The starting design was a 70-residue helical minibinder that lay with its first helix across a largely helical face of an acyl carrier protein from Streptomycetaceae. All structures and outcomes here came from computational prediction, and none was measured.

Target sequence: MSIDNEAVEERVLRIVAAALRAAPGEDTPGPDTDLWSVGLDSLGSVSLMVGLEDEFGVEFPDSMLDRKTFSTVRSISEAIRSLVGSTVDQ

Starting binder: SFERMWEIALPLFLREGMSSEDIALELIRGVYPGDEEAVRAWERRLAGAGDDELLDVAREFAHRFYEANR

Folding the sequences together gives this model.
Amino acid sequence: MSIDNEAVEERVLRIVAAALRAAPGEDTPGPDTDLWSVGLDSLGSVSLMVGLEDEFGVEFPDSMLDRKTFSTVRSISEAIRSLVGSTVDQ
Amino acid sequence: SFERMWEIALPLFLREGMSSEDIALELIRGVYPGDEEAVRAWERRLAGAGDDELLDVAREFAHRFYEANR
């Protein structure tokens, strides 16, 4: 079953907010907001990456484990959809 | 799993330009947030340590960080 785009971004946003320790609903980053500029740090990014893998049941390839892929909710969501879509296509 | 977290963390920190000492202290700060005395004590203890020892310490504190945030 394909995951709804809205559901993916909502789940990603929840995990991102936890990694940033943002108050619910007040400082929610937009889909293109640079997460590194609003408080994501190196250790927080590792927690985010692992949390996303656990949430979506995926494992990011080494080529995706970089600052660019995890810079925004949009780029994270695209990476997740790519991995989930690839699994579904098989 | 902790093994997966460490597998992600170490290369990422190295690509960020962190030295072995930087990595160990970053993880120690993660385990002792806001405890500057603890971090300084570890910094003194690790002064002059080789890369192997520094990364062993880093891995140990990464595990403690992982368990504290399960």

The binder's Met5, Ile8, Ala9 and Phe13 gathered around target Val46, in a hydrophobic patch that also included Leu43, Met49, Val50 and Leu65. At the edges, binder Arg4 and Glu16 formed salt bridges with target Glu53 and Arg67, respectively. This design was the first reference, the best so far against which a mutant was judged.

## Mutant 1: E16Q

E16Q neutralized the glutamate paired with target Arg67. Predicted binding was essentially unchanged, so the reference stayed. Gln16 hydrogen-bonded to target Ser42, perhaps offsetting the lost salt bridge.

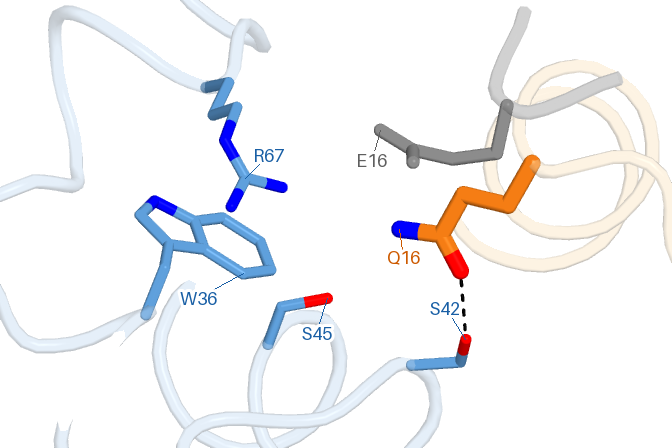
E16Q, with the old side chain gray, the new one orange, and target Trp36, Ser42, Ser45 and Arg67 blue. These views use one predicted model apiece and draw its polar contacts as dashes; the text follows the consensus of the predictions, so the two can differ.

## Mutant 2: R4H, I8N, F65W

R4H replaced the arginine holding target Glu53 and the Phe60 backbone, I8N the isoleucine against target Val46, Met49 and Leu65, and F65W the ring on target Leu43. This was a far poorer predicted binder. It could not be placed reliably, leaving no contacts to interpret, though asparagine seemed ill suited to a greasy patch.

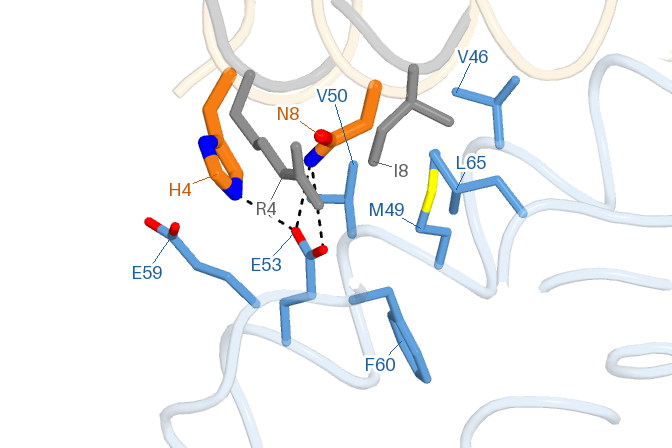
I8N and R4H, with target Val46, Met49, Glu53, Phe60 and Leu65.

## Mutant 3: L12F, F13L, F65V

L12F enlarged a leucine that only grazed the target, while F13L and F65V removed rings from target Leu43, the former also from Ser42 and Val46. The mutant underperformed in silico. The binder shifted, putting Phe12 on target Trp36 and Arg67, Leu13 on target Asp41 and Ser42, and Val65 on target Leu43 and Val46. Losing the rings may have unseated it.

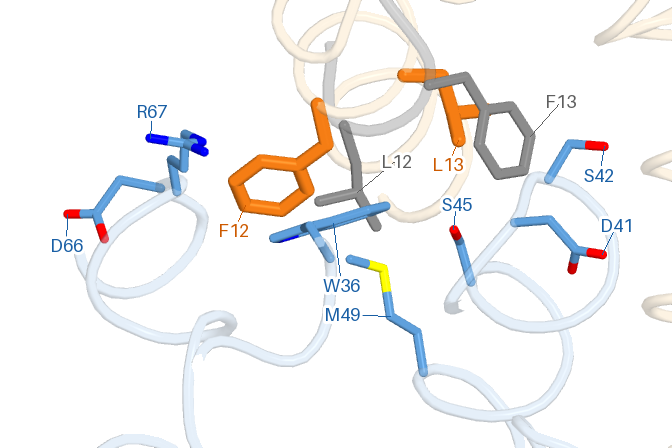
F13L and L12F near target Trp36, Asp41, Ser42 and Arg67, with the old binder superposed on the new pose.

## Mutant 4: M5F, P11V, E26T

M5F changed the methionine on target Val46 and Val50, P11V a helical proline without a lasting contact, and E26T a glutamate near target Asp41. Together they were expected to help, and became the reference. Phe5 kept methionine's partners, while binder Val11 and Leu12 met target Leu65. Broader packing, a more regular helix and less charge repulsion could each have contributed.

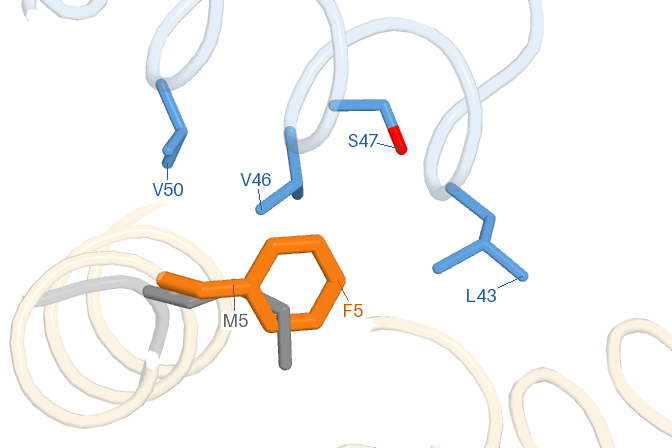
M5F beside target Leu43, Val46, Ser47 and Val50.

## Mutant 5: E16L

E16L removed the glutamate, now bonded to both Ser42 and Arg67 of the target. The result was a better predicted binder and was carried forward. Leu16 rested against target Trp36 and Ser42, suggesting that nonpolar packing was worth more here than the salt bridge.

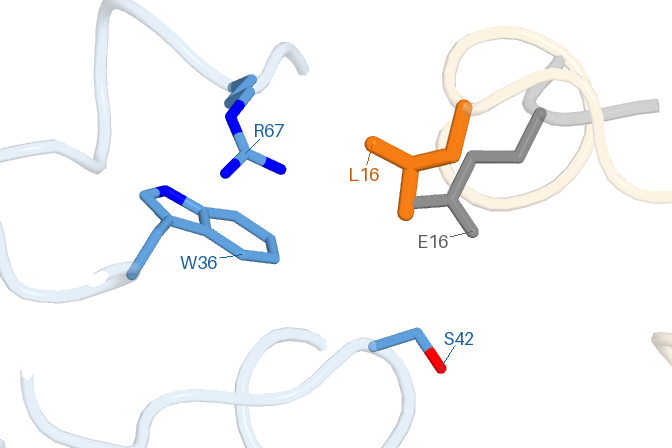
E16L with target Trp36, Ser42 and Arg67.

## Mutant 6: F5Y, V11R, F13A

F5Y added a hydroxyl over target Val46 and Val50, V11R replaced the valine on target Asp62 and Leu65, and F13A removed the ring from target Ser42, Leu43 and Val46. The combination was expected to hurt badly. Tyr5 kept its partners and Arg11 paired with target Asp62, but Ala13 lost contact, making the missing ring a plausible culprit.

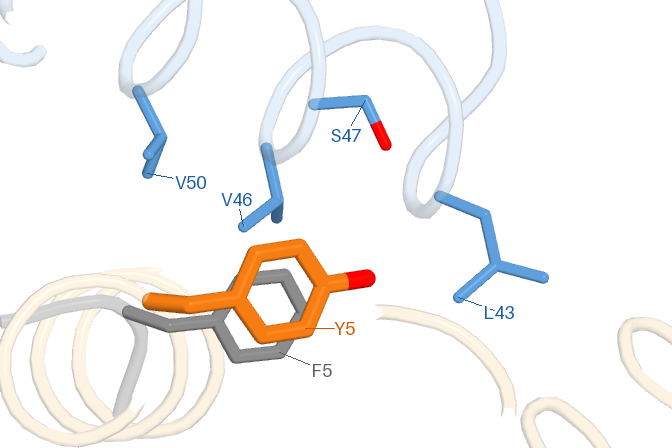
F5Y near target Val46 and Val50.

## Mutant 7: E43R

E43R reversed a charge on the binder's third helix, which had no steady partner at that position. The prediction hardly moved, and the change was set aside. Arg43 likewise stayed clear of the target.

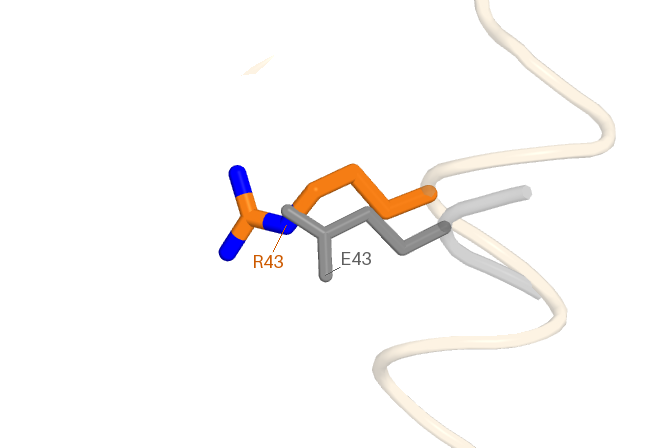
E43R, with no target residue near enough to draw.

## Mutant 8: L16V, M18F, T26I

L16V shortened the leucine on target Trp36 and Ser42, while M18F and T26I changed residues that skimmed that serine. This mutant underperformed the reference in silico. Val16 lost contact, probably for lack of reach, and binder Phe18 and Ile26 remained marginal.

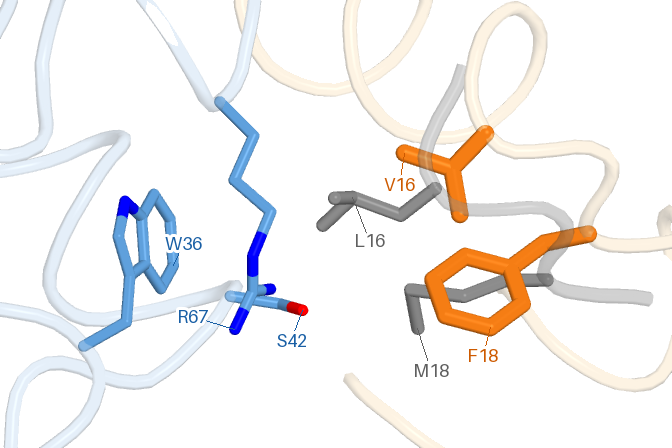
L16V and M18F with target Trp36, Ser42 and Arg67.

## Mutant 9: S19T

S19T added a methyl to a loop serine outside the interface. It was neutral in silico, and the reference stood. Thr19 found no target partner either.

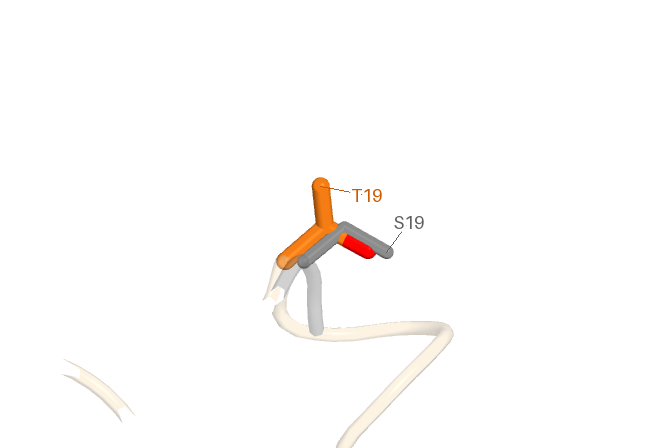
S19T, with no target residue within drawing range.

## Mutant 10: I8L

I8L moved a branch in the side chain lying on target Val46, Met49 and Leu65. It gave a poorer predicted binder. Leu8 traded target Val46 for Val50, so shape apparently mattered as well as hydrophobicity.

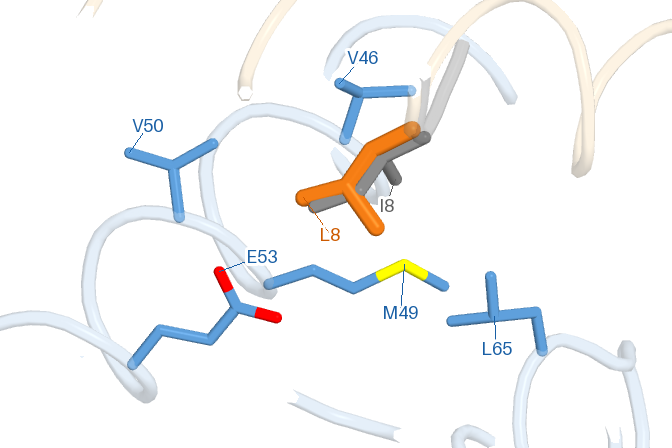
I8L among target Val46, Met49, Val50 and Leu65.

## Mutant 11: I8R, A9T, L16E

I8R put a charge at that same site, A9T enlarged the alanine on target Val46, and L16E replaced the leucine on target Trp36 and Ser42. These changes were expected to hurt. Arg8 paired with target Glu53 and Glu59, while binder Arg4 lost its original bonds. Thr9 made only glancing contact, and Glu16 hydrogen-bonded to target Ser42 and Ser45. The polar gains seemingly did not repay the disruption.

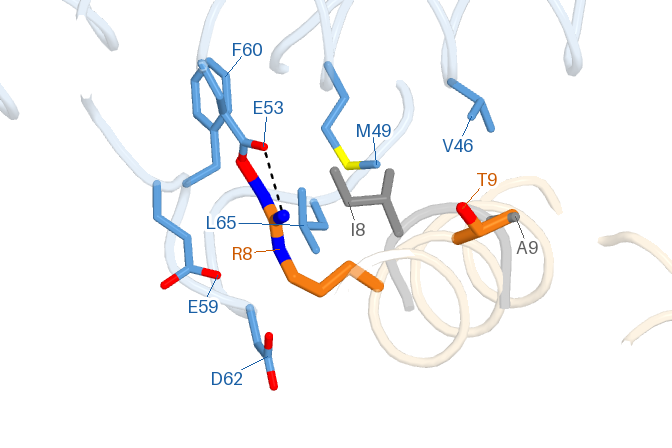
I8R and A9T with target Val46, Met49, Glu53 and Glu59.

## Mutant 12: V11F, T26E, D52A

V11F enlarged the valine on target Asp62 and Leu65, T26E restored an acid near target Ser42 and Leu43, and D52A removed one outside the interface. The mutant was a poorer predicted binder. Phe11 kept the same partners, but binder Leu12, Arg15 and Leu16 lost contacts, possibly because its bulk nudged the helix.

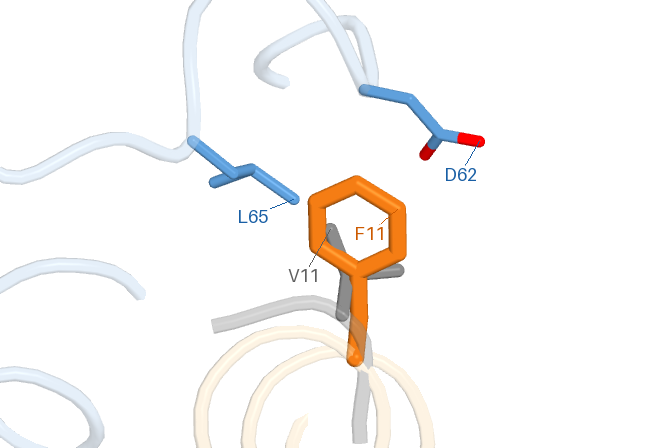
V11F against target Asp62 and Leu65.

## Mutant 13: F5I

F5I exchanged the ring on target Val46 and Val50 for a branched chain. In silico, it underperformed. Ile5 only brushed those valines and binder Leu27 left target Leu43, suggesting that the ring's reach mattered.

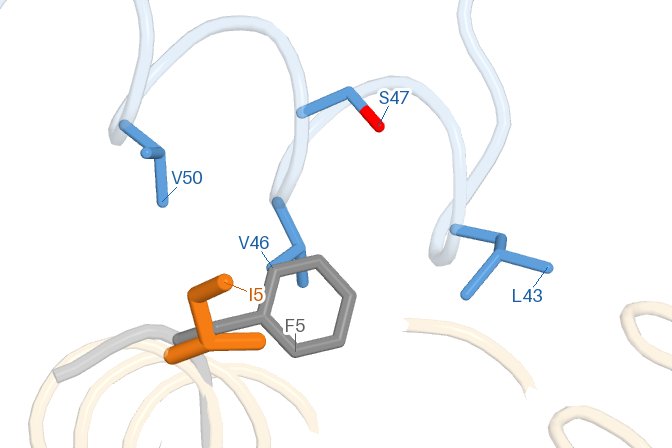
F5I beside target Leu43, Val46 and Val50.

## Mutant 14: R4K, F13W, F65Y

R4K changed the link to target Glu53 and Phe60, F13W the ring on target Ser42, Leu43 and Val46, and F65Y another ring on Leu43. A much poorer predicted binder resulted. Lys4 paired with target Glu53 and Glu59 but lacked the backbone hydrogen bond. Trp13 kept its partners and bonded to the target Ser42 backbone, yet binder Leu16 and Leu27 lost packing, perhaps through crowding.

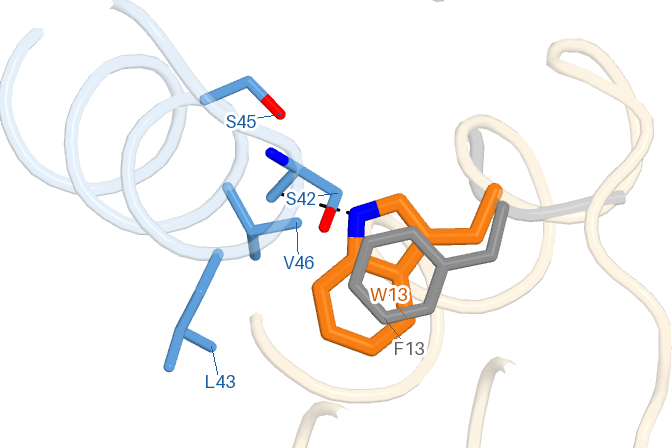
F13W with target Ser42, Leu43, Ser45 and Val46.

## Mutant 15: F5E

F5E put an acid where the ring covered target Val46 and Val50. The change was expected to hurt. Glu5 retained only Val50, and binder Phe13 and Leu27 came off target Leu43, consistent with a charge fitting poorly on this nonpolar surface.

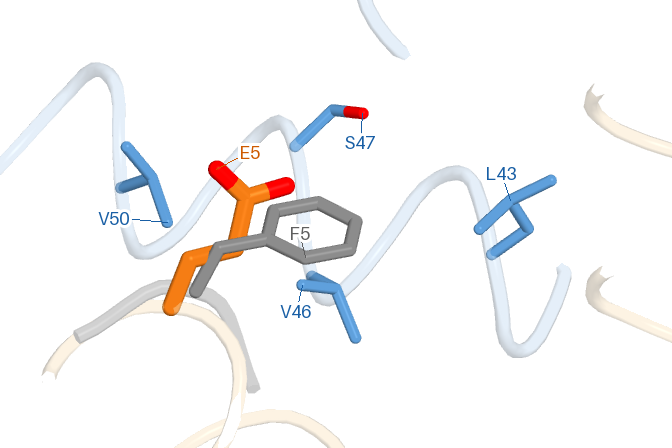
F5E near target Leu43, Val46 and Val50.

## Mutant 16: F65Y

F65Y, now alone, added a hydroxyl to the ring on target Leu43. Predicted binding held level, and the reference was retained. Tyr65 packed as before, which pointed toward R4K, F13W or both as the trouble in mutant 14.

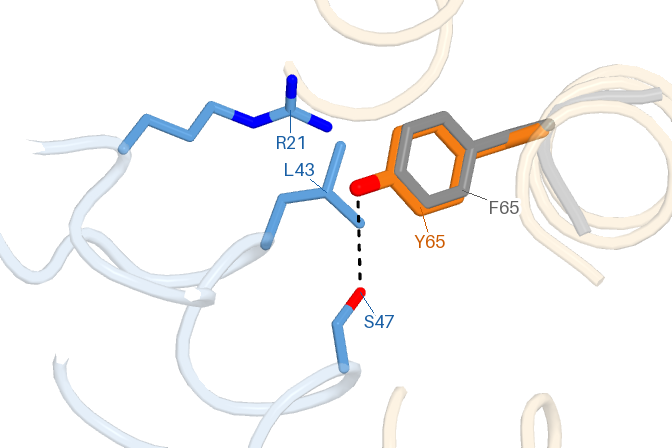
F65Y with target Arg21, Leu43 and Ser47.

## Mutant 17: L16S

L16S swapped the leucine on target Trp36 and Ser42 for a small polar residue. It was a poorer predicted binder. Like valine, Ser16 made no lasting contact, again implying a need for reach.

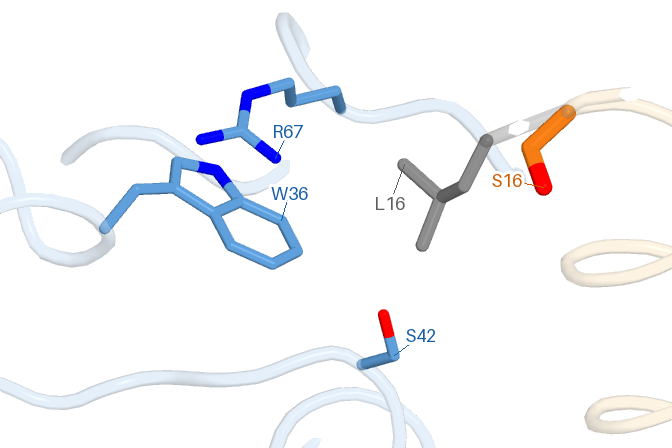
L16S beside target Trp36, Ser42 and Arg67.

## Mutant 18: L12F, S19T, E43R

L12F enlarged the leucine on target Met49 and Asp66, while S19T and E43R lay outside the interface. The mutant outperformed the reference in silico and replaced it. Phe12 kept both partners and added target Trp36, Ser42, Ser45, Leu65 and Arg67. That packing was a plausible explanation, since the other changes had been neutral singly, but L12F was never tested alone and had also appeared in the poorer mutant 3.

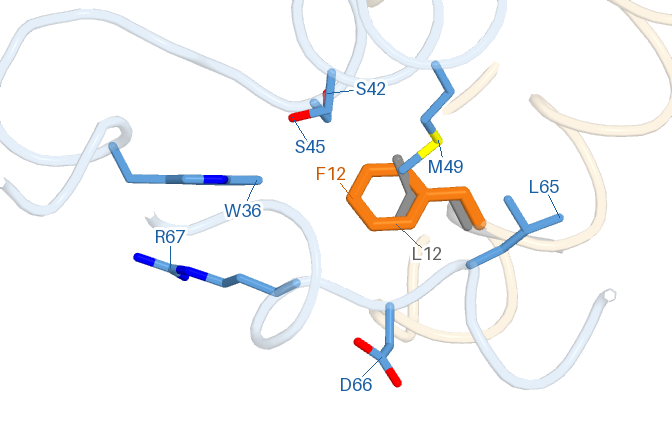
L12F among target Trp36, Ser42, Ser45, Met49, Leu65, Asp66 and Arg67.

## The final design and the target's preferences

Mutant 18 was the best overall, carrying M5F, P11V, L12F, E16L, S19T, E26T and E43R. It was a far better predicted binder than the start, with a confidently modelled interface.

Final binder: SFERFWEIALVFFLRLGMTSEDIALTLIRGVYPGDEEAVRAWRRRLAGAGDDELLDVAREFAHRFYEANR

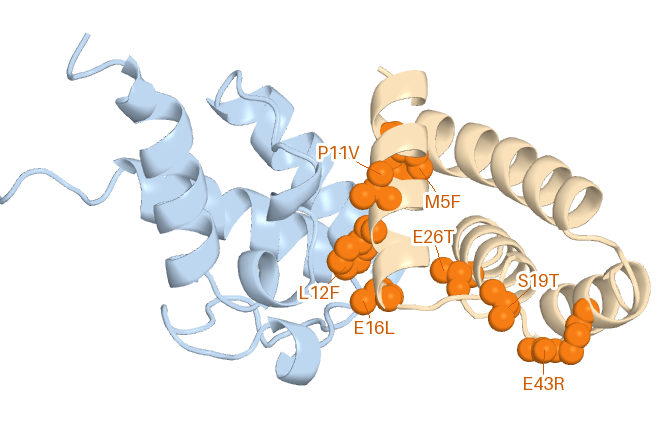
The final complex, with the target pale blue, the binder pale orange and the changed side chains as orange spheres.

The predictions favored a hydrophobic face on the binder's first helix: Phe5 over target Val46 and Val50, Ile8 and a small Ala9 against target Val46, Phe12 between target Trp36 and Met49, Phe13 over target Leu43, and Leu16 reaching target Ser42. Around it, binder Val11 met target Leu65, binder Leu27 and Phe65 covered target Leu43, and binder Arg4 and Arg15 bonded to the target backbone, with Arg4 also pairing with target Glu53. Tyrosine was tolerated at binder position 65.

Single changes argued against isoleucine or an acid at binder position 5, leucine at 8, and serine or glutamate at 16. Combined changes argued, less directly, for keeping Arg4 and Phe13, and for avoiding polar residues at 8, proline or bulk at 11, and an acid at 26.